Q: The target is acylphosphatase, a small enzyme that hydrolyses acyl phosphates. Its sequence is: MRDEGTRRVRVLVSGQVQGVFFRATCAHEAEDAGVSGWVRNRSDGRVEAVFEGRPPAVAHMVAWMRHGPPEARVDAVAVSEEPAVEEPAAEAAPGGRSPSRPGTRAASEPAAGAHGFVVLR

The starting design is a 94-residue minibinder: RRPPPFRFYRLTARTGGGETIFRGAARRLPDGRYEPVYDDPAEMAALDPALQASADEILVRGAASDDLEALRRELPAVVAERLPDGVTFTFRRL

This is the structural model for those sequences.
């Protein structure tokens, strides 16, 4: 769970970050880094993303979010750690072992695609 | 070094009802071709399909071309092939 080789973070970026292809370029970077998750524009003018994957790849995405695409001006980045959302492969879990924690996908969160990275509205 | 993964453009379409200004990009695919990308795909989907198809072609041609001035000279013919009379397109690389 902690330090298993999958990390999940939520990133909120403030600044002149909408209308400058932040979502599309973020998705490209995430796909290139092999990171799952999603990105969206918030109604408050921020860009919000969730990245899930190997810790070094997630760290790359967080670093990239500090700059964004060339037309963006990033004023602030807030990063929060979240429990990883595993494939349901094993909720059966874990057989009696120490499993992943069940129910980690809160109903109110957009689901990250198990097959990669998604641009949300 | 390597070609950039995105080229960015500001597009201006003039119609009988006024101007629509939007941004588009061309994303470089692994095989070296380009595909159009928009900052707000839903906004683009609301446009007249012929207008959207013309924007797509301009983005792809612009990204693939080393000579934007030649493309600008060809643009009226591109527009005439796809758009009703009274519509013009211009573009600017950002």
């Amino acid at each position: 769970m902690r330090d298993e080789g999958t990390r999940r973070v939520r990133v909120l970026v403030s600044g002149q970050v909408q209308g400058v292809f932040f979502r599309a370029t973020c998705a490209h970077e995430a796909e290139d880094a092999g990171v799952s998750g999603w990105v969206r524009n918030r109604s408050d003018g921020r860009v919000e993303a969730v990245f899930e994957g190997r810790p070094p790849a997630v760290a790359h995405m967080v670093a990239w979010m500090r700059h964004g695409p060339p037309e963006a001006r990033v004023d602030a980045v807030a990063v929060s750690e979240e429990p990883a959302v595993e494939e349901p492969a094993a909720e059966a879990a874990p057989g009696g072992r120490s499993p992943s924690r069940p129910g980690t996908r809160a109903a109110s969160e957009p689901a990250a695609g198990a097959h990669g990275f998604v641009v949300l509205r | 070094r390597r070609p950039p993964p995105f080229r960015f453009y500001r597009l201006t379409a003039r119609t009988g009802g006024g101007e629509t200004i939007f941004r588009g990009a061309a994303r470089r695919l692994p095989d070296g071709r380009y595909e159009p990308v928009y900052d707000d795909p839903a906004e683009m989907a609301a446009l007249d399909p012929a207008l959207q198809a013309s924007a797509d072609e301009i983005l792809v041609r612009g990204a693939a071309s080393d000579d934007l001035e030649a493309l600008r000279r060809e643009l009226p013919a591109v527009v005439a092939e796809r758009l009703p009379d009274g519509v013009t397109f211009t573009f600017r690389r950002l």

Where on the target does it sit?

A: Every structure and outcome here comes from computational prediction, not measurement. The site spans a target loop carrying Gly19 and Phe21 and the adjoining helix. Binder Phe8, Arg23 and Ala25, on the first two strands, gather around target Phe21, while binder Pro5 and Phe6 lie against the helix. Binder Asp39 hydrogen-bonds to the Phe21 backbone and forms a salt bridge with the target's own Arg23.

Q: Does Ala25Ile + Leu94Asn tend to improve or spoil binding?

A: It tends to spoil predicted binding. Binder Ala25 rests on target Phe21, and binder Leu94 grazes target Glu71. The mutant has no reliable pose. Isoleucine may crowd the ring, but neither mutation is tested alone.

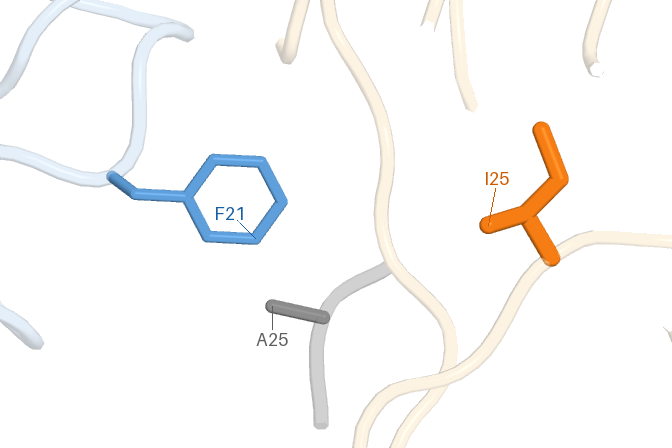
Ala25Ile is overlaid beside target Phe21, with the old side chain gray, the new one orange and the target blue. Only one of the repeated predictions is pictured each time, with dashes for its possible hydrogen bonds; the text follows the consensus of the predictions, so the two can differ.

Q: Judge Arg23Val + Ala25Phe: does binding drop?

A: Yes, it is predicted to drop. Both original side chains touch target Phe21, and the mutant cannot be placed with confidence. Shortening one while enlarging the other may distort the surface that receives the ring.

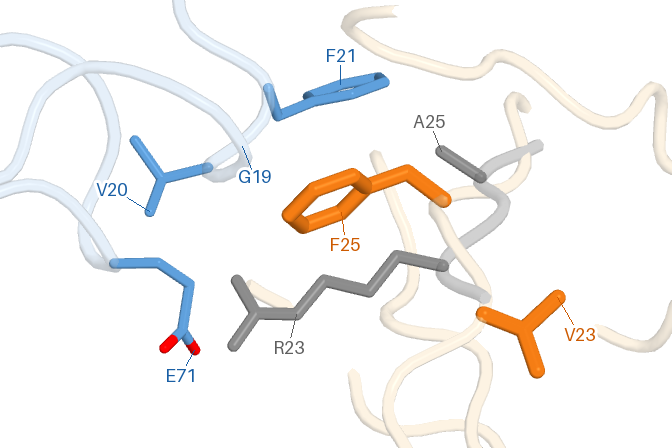
Arg23Val + Ala25Phe is shown with target Gly19, Val20, Phe21 and Glu71.

Q: Relative to the incumbent, the best design so far, would Phe6Tyr + Arg23Trp raise or lower binding?

A: Lower it, the predictions suggest. Binder Phe6 lies against target Ala24, Thr25 and His28, where an added hydroxyl might fit poorly. Tryptophan also replaces a flexible, charged chain with a rigid ring. The new contacts are uncertain.

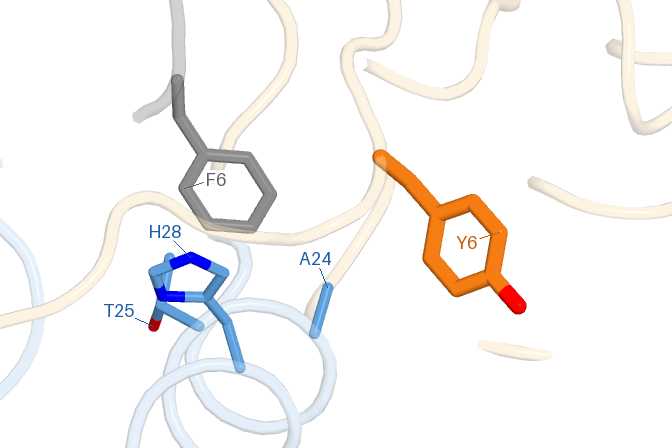
Phe6Tyr is overlaid beside target Ala24, Thr25 and His28.

Q: Is complex formation favoured or disfavoured by Arg23Lys + Asp39Leu?

A: Disfavoured in the model, with no dependable pose. Lysine keeps the positive charge, but leucine cannot reproduce the salt bridge from binder Asp39 to target Arg23, or its hydrogen bond to the target backbone. That loss is a plausible cause.

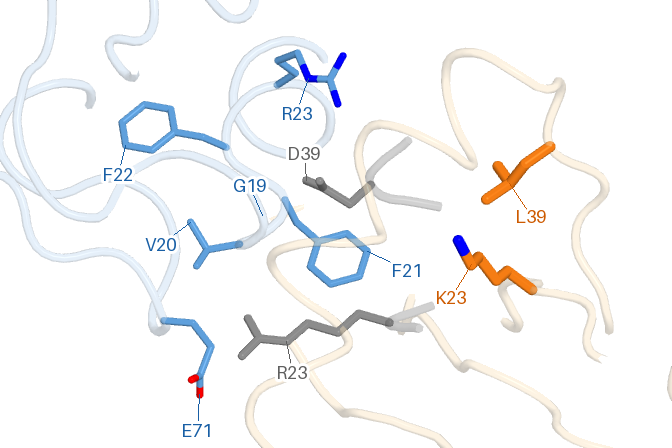
Arg23Lys + Asp39Leu is overlaid beside target Gly19 through Arg23 and Glu71.

Q: If we make Phe6Tyr + Arg23Asn, do we lose affinity?

A: Yes, predicted affinity falls. Asparagine has less reach than the arginine touching target Phe21, and tyrosine changes the ring facing the target helix. With the mutant's placement unresolved, either could be responsible.

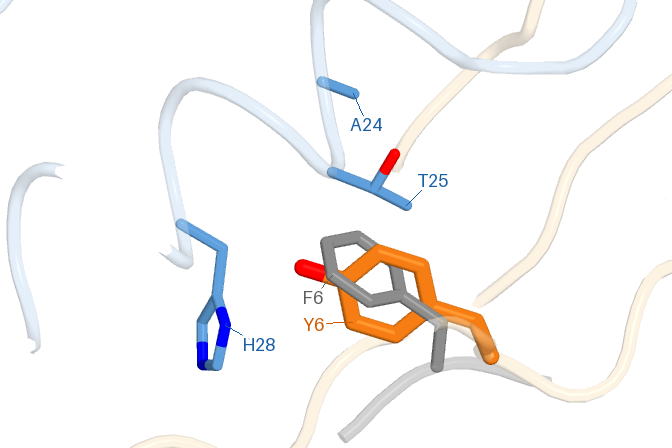
Phe6Tyr is superimposed near target Ala24, Thr25 and His28.

Q: Is Phe6Tyr + Gly24Ile harmful or helpful to the complex?

A: Harmful, as modelled, and no clear pose emerges. Binder Gly24 only brushes target Phe21, and a branched side chain may disturb its strand. Phe6Tyr recurs in these losses, but always with a partner, so its own effect is unknown.

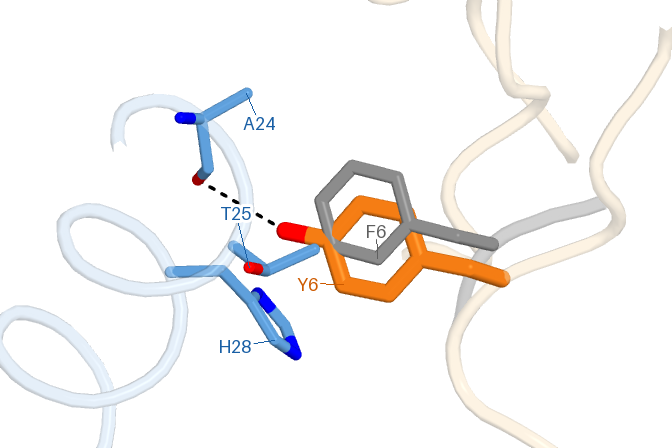
Phe6Tyr appears with target Ala24, Thr25 and His28.

Q: Does Gly17Ala + Tyr38His tend to improve or spoil binding?

A: It improves predicted binding greatly, and this mutant becomes the incumbent. Both positions are in binder loops: before and after, 17 has no steady target contact and 38 just grazes target Phe21. Elsewhere, binder Phe8 gains contact with target Pro69, binder Arg23 reaches target Val20, and binder Arg10 forms a salt bridge with target Glu71. The bridge from binder Arg27 to target Glu31 disappears. The effect looks indirect, and neither mutation can take sole credit.

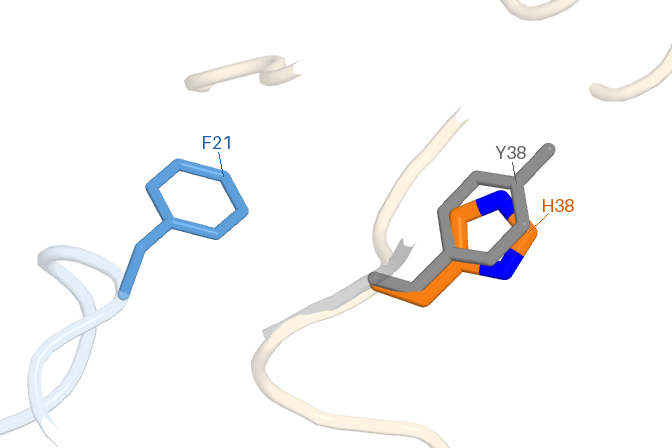
Tyr38His is shown beside target Phe21.

Q: Judge Leu94Arg: does binding drop?

A: Yes, predicted binding drops sharply. In the incumbent, the binder's terminal Leu94 rests against target Glu71. Arginine might seem a natural partner for glutamate, yet the mutant has no reliable pose. Leucine's nonpolar packing may matter more here than another charge.

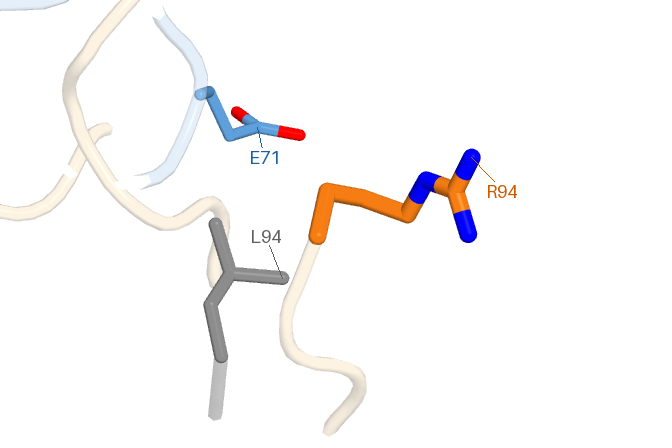
Leu94Arg is overlaid beside target Glu71.

Q: Relative to the incumbent, would Phe8Leu + Gly24Glu raise or lower binding?

A: It is expected to lower it greatly. Binder Phe8 spans target Phe21, Thr25, Pro69 and Pro70, a surface leucine probably covers less well. Glutamate also brings charge near the Phe21 ring. The pose becomes uncertain, and the two effects cannot be separated.

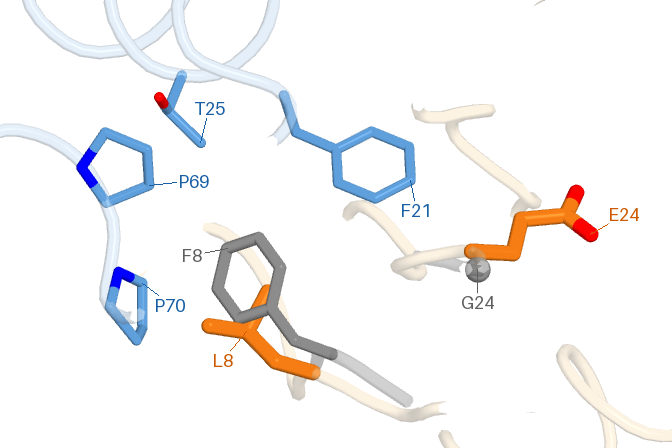
Phe8Leu + Gly24Glu is overlaid beside target Phe21, Thr25, Pro69 and Pro70.

Q: Is complex formation favoured or disfavoured by Phe6His + Arg23Asn?

A: Strongly disfavoured in the prediction, leaving no trustworthy arrangement. The incumbent's Arg23 touches target Val20 and Phe21 and pairs with target Glu71. Asparagine cannot supply that charge, while histidine offers the target helix a smaller, more polar ring.

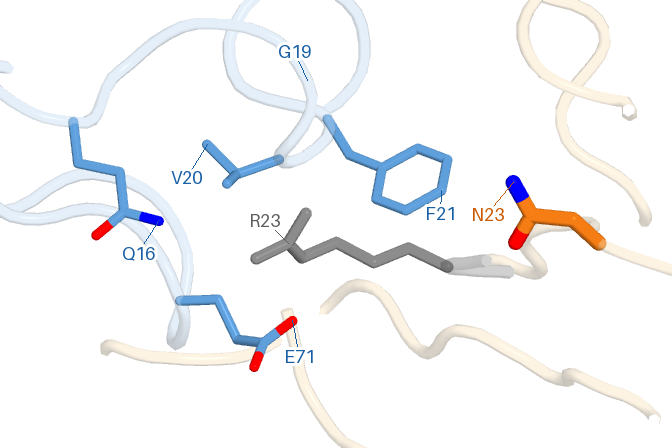
Arg23Asn is overlaid beside target Gln16, Gly19, Val20, Phe21 and Glu71.

Q: If we make Arg23Tyr + Ala25Tyr, do we lose affinity?

A: Yes, computed affinity falls steeply. Tyrosine cannot keep the salt bridge to target Glu71, and two large rings may crowd target Phe21, though there is no firm pose to confirm that.

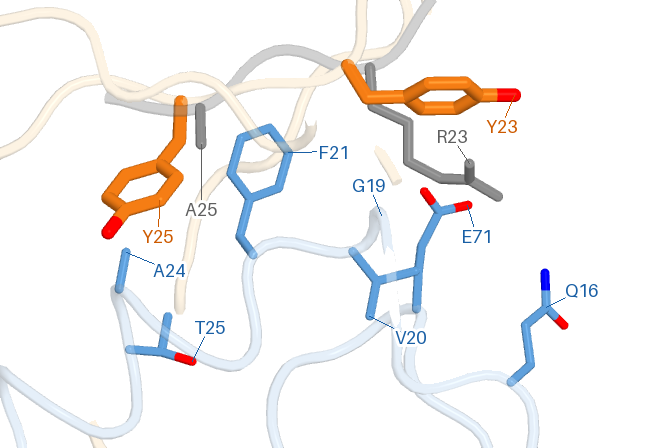
Arg23Tyr + Ala25Tyr is overlaid near target residues including Val20, Phe21, Thr25 and Glu71.

Q: Is Arg23Asn alone harmful or helpful?

A: Harmful to the predicted complex. Asparagine still touches target Phe21 but loses the Val20 contact and the Glu71 salt bridge, suggesting that arginine's length and charge both count. The loss is milder than with Phe6His included, so histidine appears to add its own cost.

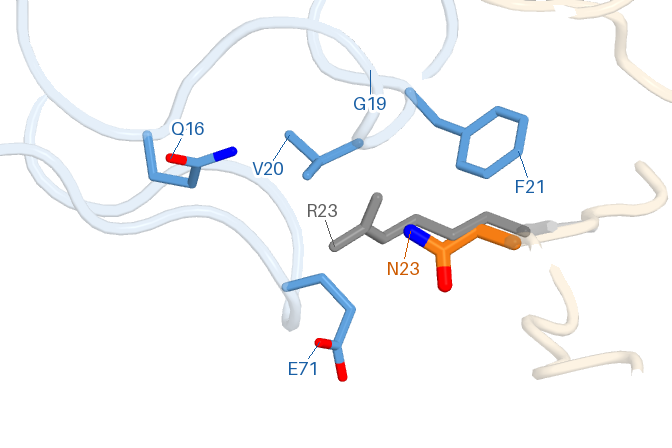
Arg23Asn appears with target Gln16, Gly19, Val20, Phe21 and Glu71.

Q: Does Pro41Gln tend to improve or spoil binding?

A: It tends to improve modelled binding, and joins Gly17Ala + Tyr38His in the incumbent. The loop proline has no steady target contact, whereas glutamine lightly touches target Gln18, Gly19, Arg23 and Asn41. Binder Asp40 gains a salt bridge with target Arg23, although binder Asp39 loses a hydrogen bond to the target Gly19 backbone. Removing proline's constraint may let this acidic loop settle better.

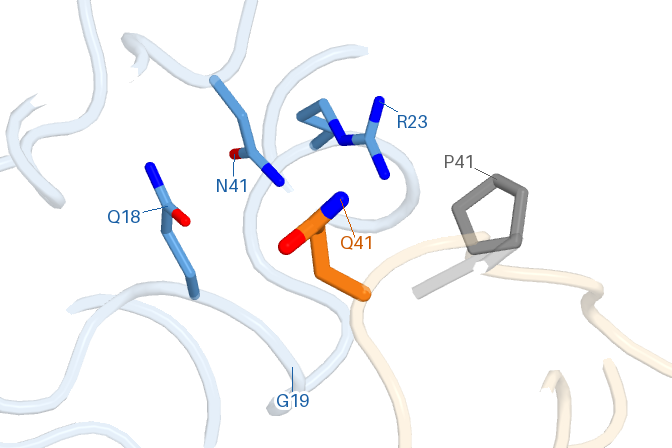
Pro41Gln is overlaid beside target Gln18, Gly19, Arg23 and Asn41.

Q: Judge Leu68Phe: does binding drop?

A: Yes, computed binding drops a long way. Neither residue at this position in the binder's second helix contacts the target steadily, so contacts do not explain it. The larger ring might disturb the binder's own fold.

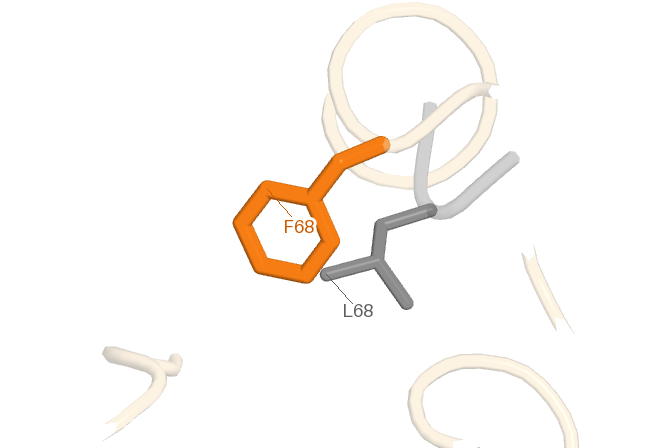
Leu68Phe is shown with no target residue close enough to draw.

Q: Would Pro5Ala + Glu43Pro raise or lower binding against the incumbent?

A: Lower it, by prediction. Binder position 5 touches target His28 either way, and position 43 never engages the target steadily. The contacts offer no explanation, though both mutations could alter loop shape.

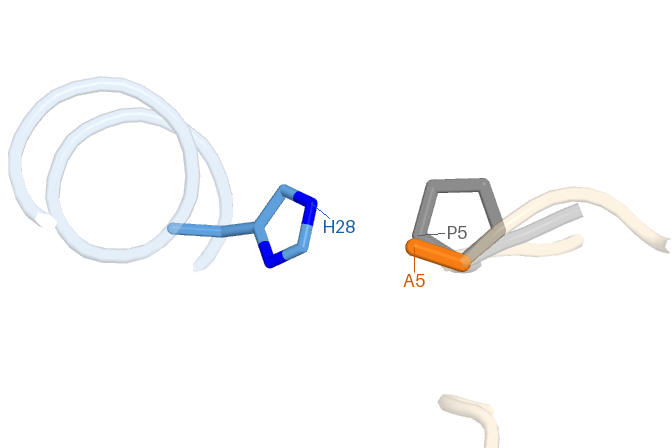
Pro5Ala appears beside target His28.

Q: Is complex formation favoured or disfavoured by Pro5Thr + Arg10Glu?

A: Heavily disfavoured in the model, with no convincing placement. Binder Arg10, on the first strand, pairs with target Glu71, so reversing its charge probably turns attraction into repulsion. Replacing the proline against target His28 may contribute too.

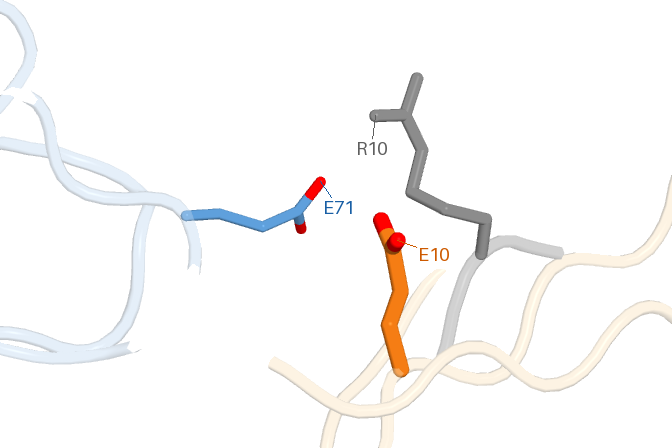
Arg10Glu is overlaid beside target Glu71.

Q: If we make Gly24Ala + Ala53Arg, do we lose affinity?

A: Yes, expected affinity falls. Binder position 24 still skims target Phe21, and position 53, in the first helix, has no lasting target contact either way. Binder Arg23, however, loses its packing against Phe21, perhaps because the neighbouring methyl shifts the strand.

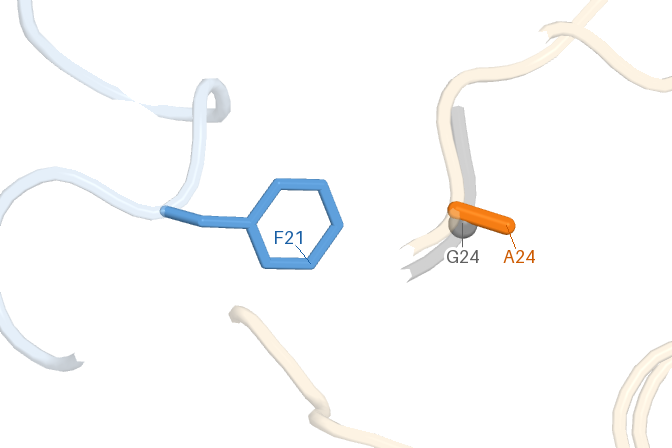
Gly24Ala is shown beside target Phe21.

Q: Is Arg23Met + Gln41Asn harmful or helpful to the complex?

A: Very harmful, as predicted. Methionine keeps touching target Phe21 and Glu71 but loses the salt bridge and the Val20 contact. The shorter asparagine trades glutamine's light contacts for a brush with Phe21. A new hydrogen bond from binder Asp40 to target Asn41 apparently fails to compensate.

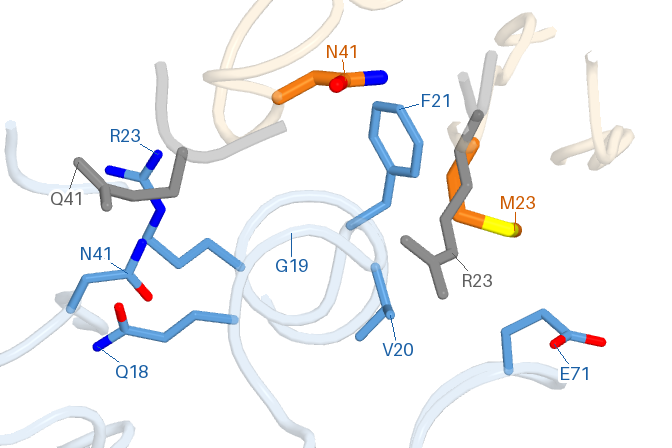
Arg23Met + Gln41Asn appears with target Gln18 through Phe21, Arg23, Asn41 and Glu71.

Q: Which design is best overall?

A: Gly17Ala + Tyr38His + Pro41Gln, which has a confidently modelled interface and is predicted to bind far better than the start: RRPPPFRFYRLTARTGAGETIFRGAARRLPDGRYEPVHDDQAEMAALDPALQASADEILVRGAASDDLEALRRELPAVVAERLPDGVTFTFRRL

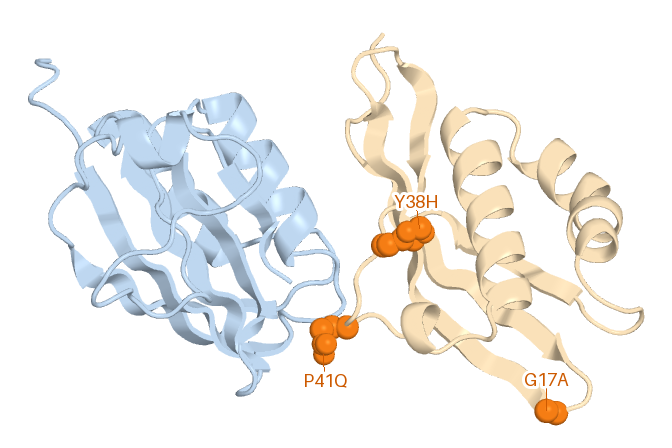
The final complex shows the target in pale blue and the binder in pale orange, with Gly17Ala + Tyr38His + Pro41Gln as orange spheres.

Q: What does this target want from a binder?

A: The predictions favour a snug surround for target Phe21, built from binder Phe8, Arg23, Ala25, Val37 and Asp39. They support phenylalanines at binder positions 6 and 8, proline at 5, glycine at 24 and a small residue at 25, though that evidence comes from paired mutations.

They also favour complementary charges on either side: binder Arg10 and Arg23 for target Glu71, with binder Leu94 packed alongside, and binder Asp39 and Asp40 for target Arg23. The gains come from binder loop positions with little direct contact: Ala17 with His38, and Gln41.

The changes to avoid, by these predictions, are crowding target Phe21, shortening or neutralising binder Arg23, removing or reversing the charges at binder 10 and 39, putting arginine at 94, and enlarging binder Leu68 to phenylalanine, even though it lies away from the interface.